The target is an ArsC family protein from Gammaproteobacteria.

Target sequence: MTILYGIHNCDTVKKAKAWLDKSKVAYQFHDLRKDGINEALLAQFVAKAGWNALINKRSTTYRSLPEEIKNNLTDEVAKATVLEQPTLLKRPLLINESELHLGFKAPQYQAIFGQEGATNV

Starting nanobody, numbered sequentially along the chain: EVQLVESGGGLVQPGGSLTLSCAASGFTISGFYMAWYRQAPGKKRELVAGILGLDVKLYMDSVKGRFTISRDNAKNSVYLQMNSLRAEDTAVYYCATHLLLDDDSEYVWGQGTLVTVSS

Computed backbone of the complex, before any changes:
Amino acid sequence: MTILYGIHNCDTVKKAKAWLDKSKVAYQFHDLRKDGINEALLAQFVAKAGWNALINKRSTTYRSLPEEIKNNLTDEVAKATVLEQPTLLKRPLLINESELHLGFKAPQYQAIFGQEGATNV
Amino acid sequence: EVQLVESGGGLVQPGGSLTLSCAASGFTISGFYMAWYRQAPGKKRELVAGILGLDVKLYMDSVKGRFTISRDNAKNSVYLQMNSLRAEDTAVYYCATHLLLDDDSEYVWGQGTLVTVSS
Repeated sequence: MTILYGIHNCDTVKKAKAWLDKSKVAYQFHDLRKDGINEALLAQFVAKAGWNALINKRSTTYRSLPEEIKNNLTDEVAKATVLEQPTLLKRPLLINESELHLGFKAPQYQAIFGQEGATNV
Repeated sequence: EVQLVESGGGLVQPGGSLTLSCAASGFTISGFYMAWYRQAPGKKRELVAGILGLDVKLYMDSVKGRFTISRDNAKNSVYLQMNSLRAEDTAVYYCATHLLLDDDSEYVWGQGTLVTVSS
């Protein structure tokens, strides 16, 4: 099962969807705002990647956080913050055959799905 | 439309206690970051305590063990229990929330309630 997580109107998520569609990969899309995120789903992401990999410190969401939250980003605070503000996560997140992949680049997805000769930048 | 109204301030002796209340209207506080800030005369506004979803709490170091933040979602209210008060806790206390709307963010502030700790 292949599930792509992200925010519908995010440029990088749109590029990932377009690549999957063009490559005829079957997938489900899960919108983190519209379909939500719960503790169980977030725990799976954390178990696979850890907080350092998951938090997008370059995002507008991160830059807009209260300084006390940014300065005290323990596991407990990070969990509570992401559940309130899922756009804090790096996007897209791809779960393919129980493996989590963060971000999108065409060569990365080509390696995941095994398609040769079709890779472009 | 979003409003925060603080109450419970007053004059208290050193070592005394006060409970501050913050009633929210125009939104449901459940799942939003709520905080108390304070501003003493001639100083910048500083965080006192914050509360996140799942009742995750943050405190400035000088109030840890003395102050407790809590929320009551049924009353749409946030509280600050202040114990063992000191003269340096004298300030106007503000309730605040941080609203992230799409890619924009906005603090909403109450008008404040005065706490004076004096003999």

All structures and binding outcomes here are computed predictions, not measurements.

Would S105A, in the binder's CDR3 loop, hurt how it sticks to the target?

Result: No, it is predicted to help. Serine and alanine both only graze target S64, so the contacts do not explain why removing the hydroxyl is favored. This design becomes the running best.

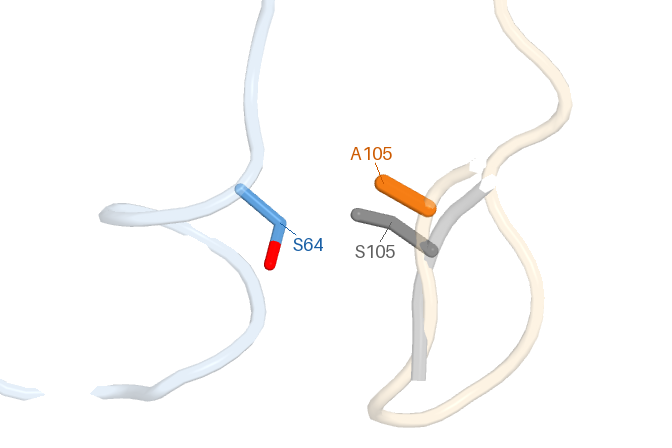
S105A beside target S64, with the old side chain in gray, the new one in orange and the target in blue. These views use one predicted model apiece and draw its polar contacts as dashes; the description keeps to bonds found in a majority of the models.

Would the G31L/L52N/L101Q/D103E design bind the target better or worse than the running best?

Result: Far worse, by prediction, and it cannot be placed on the target with confidence. In the running best, binder L52 in CDR2 rests against V77 and A80 on a target helix, while G31 in CDR1 only brushes target E84, and L101 and D103 in CDR3 make no lasting contact. A polar asparagine facing that nonpolar patch is a plausible cause, although the four substitutions cannot be separated.

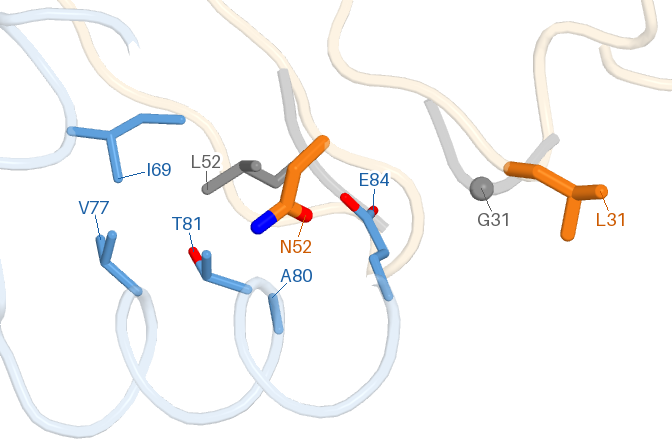
L52N and G31L laid onto the earlier design's pose, with target I69, V77, A80, T81 and E84.

Would G31K/D104I, in CDR1 and CDR3, help or hurt the interaction with the target?

Result: Help, by a large predicted margin. Binder K31 only skims target E84, as the glycine does, and position 104 has no stable contact before or after. The new interaction appears next door, where binder D103 forms a salt bridge with target R33. Adding a positive charge and removing a negative one may also suit a site bearing several glutamates, but neither substitution can be credited alone. Both join A105 in the running best.

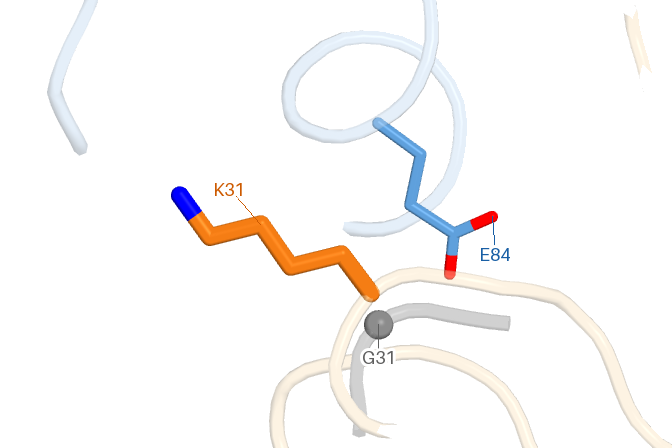
G31K shown with target E84.

Would the E106R design, altered in CDR3, bind more weakly than the running best, or more strongly?

Result: Probably neither; the predictions are roughly equal. Neither glutamate nor arginine at this position keeps in touch with the target. Elsewhere, binder L100 loses its packing against target Q85, and binder D103 its salt bridge to target R33. This suggests that the bridge is not indispensable, and that extra positive charge is no automatic benefit. E106R is not carried forward.

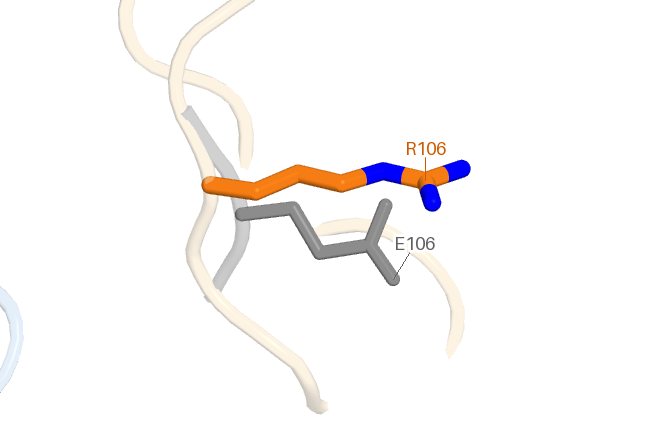
E106R, with no target residue near enough to draw.

What consequence would you predict for target engagement from L52V in CDR2?

Result: Far weaker engagement is predicted. The binder's leucine lies against target V77 and A80, whereas the valine design has no reliable bound arrangement. Valine is still nonpolar, but it is shorter and branches closer to the backbone. Because this is the only substitution, it suggests that the patch needs leucine's reach and shape as well as its hydrophobicity. L52 stays.

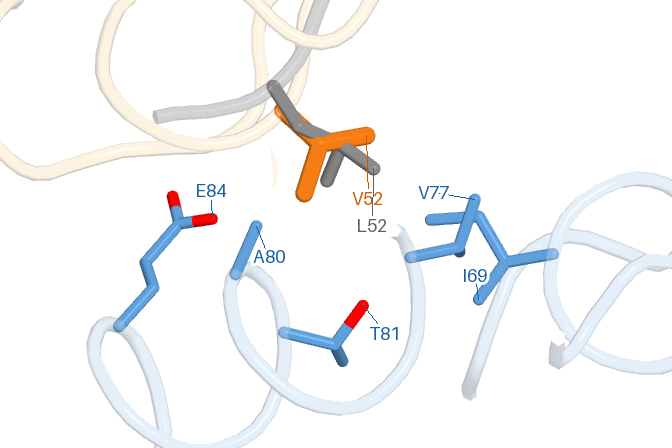
L52V with target I69, V77, A80, T81 and E84.

Would F32Y/L100Y, in CDR1 and CDR3, hurt the binder's hold on the target?

Result: No, the prediction shows no real effect. Binder residue 32 just grazes target E84 with either ring. Binder Y100 keeps leucine's contact with target Q85, and also leans on target T61 and hydrogen-bonds to its backbone. These additions bring no clear gain, perhaps because a hydrogen bond at an interface must repay the cost of displacing water. The running best is unchanged.

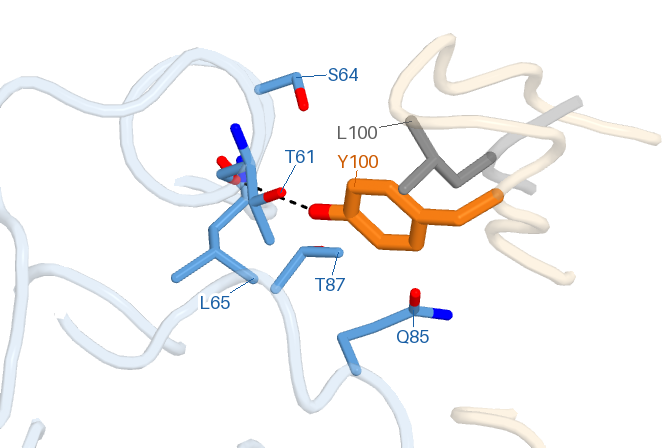
L100Y among target T61, S64, L65, Q85 and T87.

Would the I29V design, altered in CDR1, bind better or worse than the running best?

Result: Neither; predicted binding is about the same. Isoleucine and valine both lack a persistent target contact here, so trimming a methyl group plausibly leaves the binding surface as it is. The running best keeps I29.

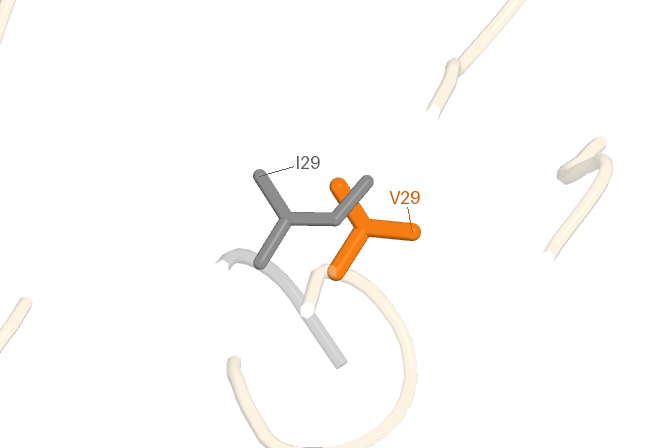
I29V, with no target residue close enough to be shown.

Would F32Y/L99R/L100Y/Y107K help or hurt the interaction with the target?

Result: Help, and the predicted gain is large. In CDR1, binder Y32 now sits against target E84, which the phenylalanine only brushes. In CDR3, Y100 keeps leucine's contact with target Q85, adds packing against T61 and L65, and hydrogen-bonds to S64 and the T61 backbone. Binder R99 lightly touches target E84, where L99 has no steady contact, and binder D103 gains a hydrogen bond to target Q85. In exchange, K107 gives up the tyrosine's contact with target P66, and binder L52 slips off target A80.

Since F32Y/L100Y alone is neutral, adding L99R/Y107K makes the difference in this setting. That pair hardly meets the target, so it may act by reseating CDR3 or by attracting the target's acidic side chains from a distance. All four substitutions enter the running best.

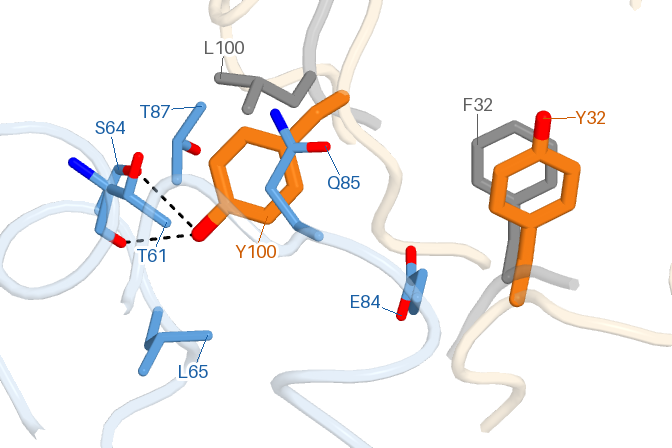
L100Y and F32Y with target T61, S64, L65, E84 and Q85.

Would the L52F/D103G design bind more weakly than the running best, or more strongly?

Result: Much more weakly, according to the prediction. Binder L52 rests on target V77, and the larger phenylalanine also reaches I69, A80 and T81. Binder Y33 and G53 gain backbone hydrogen bonds to target E84 as well. In CDR3, however, glycine forfeits the aspartate's bonds to target R33 and Q85, and binder Y100 loses its hydrogen bonds and its contact with target L65.

The bulky ring may shift the binder, or the glycine may loosen the loop. Either way, added contacts in one place need not offset losses in another, and neither substitution is kept.

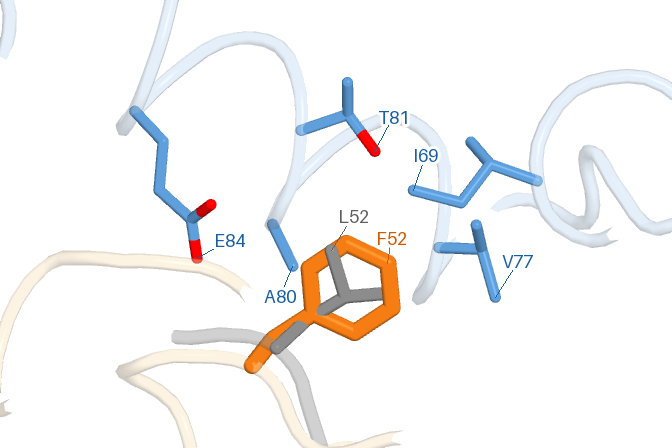
L52F with target I69, V77, A80, T81 and E84.

What would you predict for target engagement after Y32W/V56K, in CDR1 and CDR2?

Result: Weaker engagement is expected. Tryptophan lies against target E84 as tyrosine does. Binder K56 retains valine's packing with target E76 and V77 and adds a salt bridge to E76, so the contacts do not account for the decline. Confining a flexible, charged lysine beside nonpolar V77 could be costly, as could fitting in the larger ring. The running best stands.

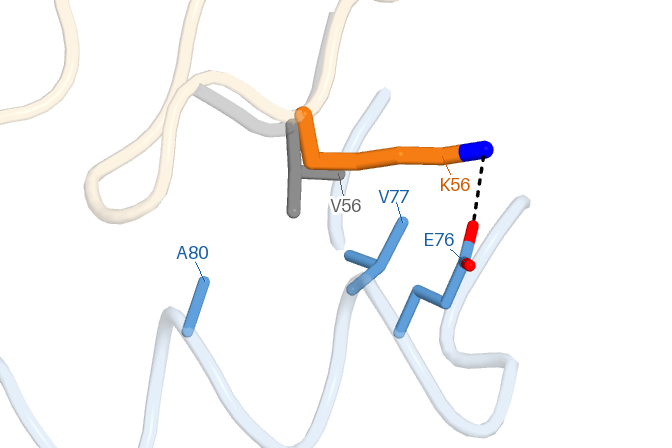
V56K beside target E76, V77 and A80.

Would L54S/Y100T/I104G/A105S hurt how this binder sticks to the target?

Result: Yes, it is predicted to hurt badly. In CDR2, L54 lies against target K79 and L83, while serine merely grazes A80. In CDR3, T100 keeps only the contact with target Q85, letting go of T61, S64 and L65. Binder position 104 still has no steady contact, but neighboring D103 loses its salt bridge, and binder L52 and V56 both leave target V77.

Binder S105 does gain a hydrogen bond to target S64, but shrinking the other three side chains probably removes too much packing and loop support. The design is set aside.

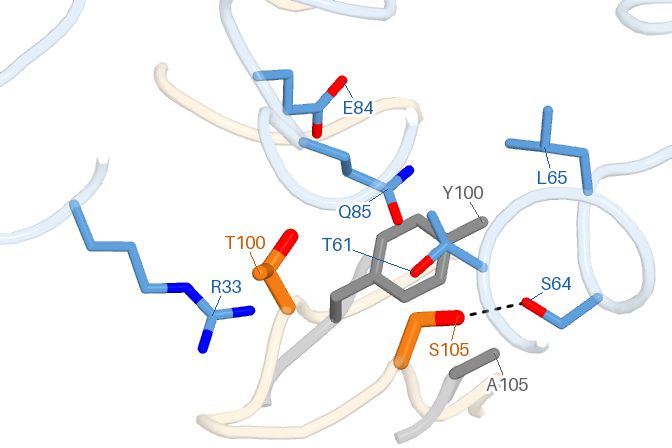
Y100T and A105S with target R33, T61, S64, L65, E84 and Q85.

Would the Y33K/L54Y/V56L/D103S design bind better or worse than the running best?

Result: Far worse is the prediction, with no trustworthy model of the complex. Every replaced residue has a role in the running best. Binder Y33 in CDR1 nestles against target P66, E68 and I69 and hydrogen-bonds to E68. Binder L54 and V56 cover target K79, L83, E76 and V77, and binder D103 pairs with target R33 and Q85. Lysine complements E68 in charge but cannot supply a flat ring, which is one possible cause among several. None of these substitutions is retained.

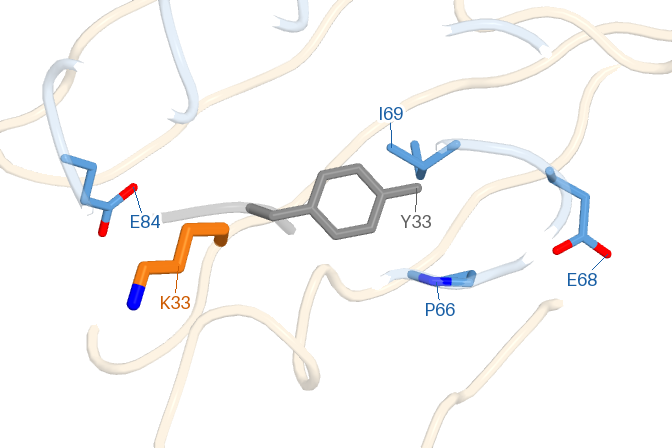
Y33K with target P66, E68, I69 and E84.

Would Y100L, restoring the original CDR3 residue, help or hurt the interaction?

Result: It is predicted to hurt. Leucine still meets target T61 and Q85, but it misses L65 and has no hydroxyl for hydrogen bonding to S64 or the T61 backbone. Binder D103 also loses its hydrogen bond to target Q85, although binder L52 regains target A80.

This single substitution shows that tyrosine contributes to the running best, so it stays. Given the neutral F32Y/L100Y design, its advantage seems to depend on the setting that L99R/Y107K provides.

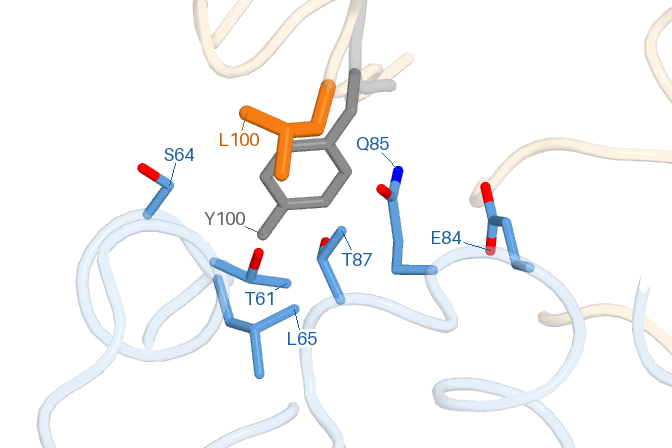
Y100L among target T61, S64, L65, E84, Q85 and T87.

Would the Y32F/Y100I design bind more weakly than the running best, or more strongly?

Result: More weakly, the prediction says. Without its hydroxyl, binder residue 32 goes from resting on target E84 to skimming it. Binder I100 behaves like leucine, touching target T61 and Q85 but lacking tyrosine's hydrogen bonds and its contact with L65. Binder G53 gains a backbone hydrogen bond to target E84, while binder D103 loses its bond to Q85. The change at position 100 could explain the decline, leaving the effect of Y32F uncertain. Both tyrosines remain.

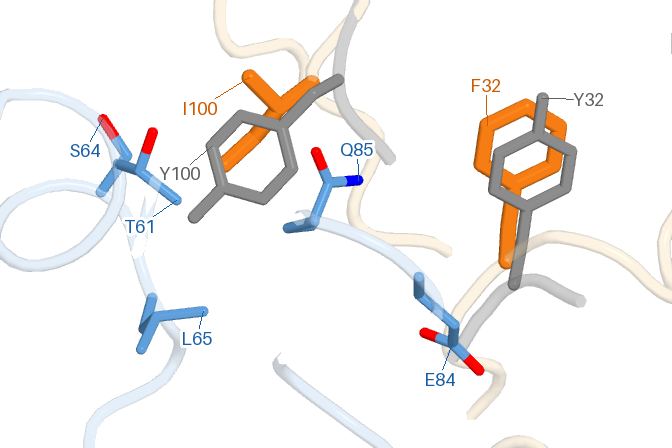
Y100I and Y32F with target T61, S64, L65, E84 and Q85.

What consequence would you expect Y32R/L58K to have for target engagement?

Result: Much weaker engagement is predicted, and no dependable placement emerges. In the running best, binder Y32 lies against target E84, and L58 in CDR2 against target E68. Positive side chains might seem natural partners for these glutamates, but a glutamate also offers a nonpolar stem for packing, and E68 already has hydrogen-bond partners in binder Y33 and Y37. Lost packing at either position may outweigh any charge attraction. The running best carries on.

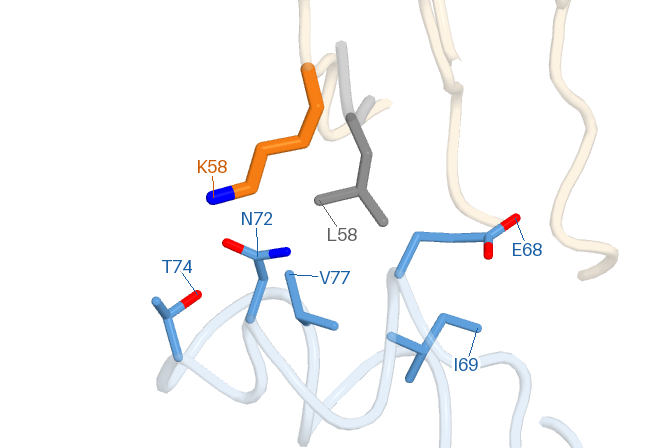
L58K with target E68, I69, N72, T74 and V77.

Would Y32W/L54D/Y100K/A105D hurt the binder's grip on the target?

Result: Yes, a large loss is predicted, and the bound structure is too uncertain to read. The substitutions enlarge the ring beside target E84, put a charge where leucine meets target K79 and L83, replace the tyrosine that bonds to target T61 and S64, and add an acid near S64. Burying charges in place of packing residues is a likely cost, though no single substitution can be blamed. This design is not taken forward.

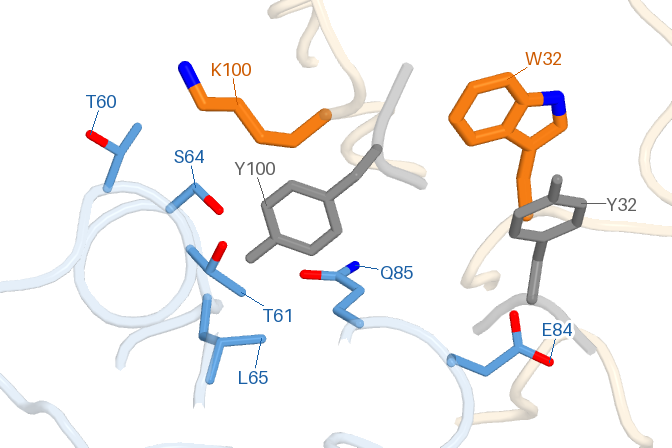
Y100K and Y32W with target T60, T61, S64, L65, E84 and Q85.

The best design overall carries G31K/F32Y/L99R/L100Y/D104I/S105A/Y107K. It is predicted to bind far better than the starting nanobody, and its interface is modelled with confidence.

Final sequence: EVQLVESGGGLVQPGGSLTLSCAASGFTISKYYMAWYRQAPGKKRELVAGILGLDVKLYMDSVKGRFTISRDNAKNSVYLQMNSLRAEDTAVYYCATHRYLDDIAEKVWGQGTLVTVSS

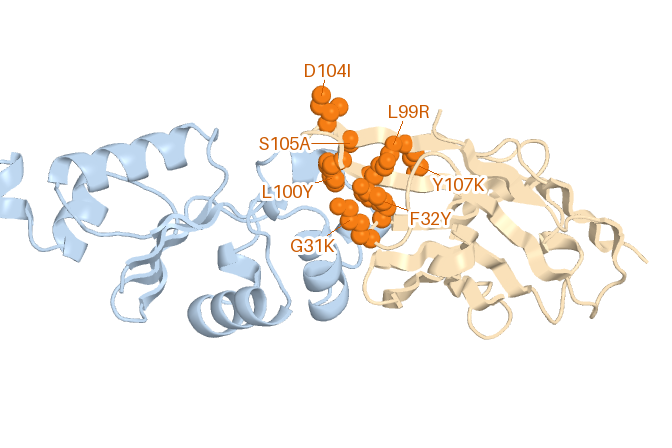
The whole final complex, with the target in pale blue, the binder in pale orange and the side chains that differ from the start as orange spheres.

Against this target, the predictions favor aromatic and aliphatic side chains around target P66, E68 and I69. Binder Y33 and framework Y37 hydrogen-bond to E68, while framework L47 and CDR2 L58 pack beside it. Along the target helix from E76 to L83, they favor the binder's nonpolar L52, L54 and V56, with the clearest evidence for leucine at 52.

In CDR3, they favor a tyrosine at 100 that can both pack and hydrogen-bond among target T61, S64, L65 and Q85. It is supported by binder H98, bonded to the target S64 backbone, and by acidic D103, facing target R33 and Q85. Binder Y32 covers target E84. At the margins, the predictions favor alanine at 105 and the pairs G31K/D104I and L99R/Y107K, despite their scant direct contact.

They disfavor shortening binder L52 or exchanging Y100 for leucine, as well as designs that swap packing residues for small polar or charged ones, even where an opposite charge lies nearby on the target.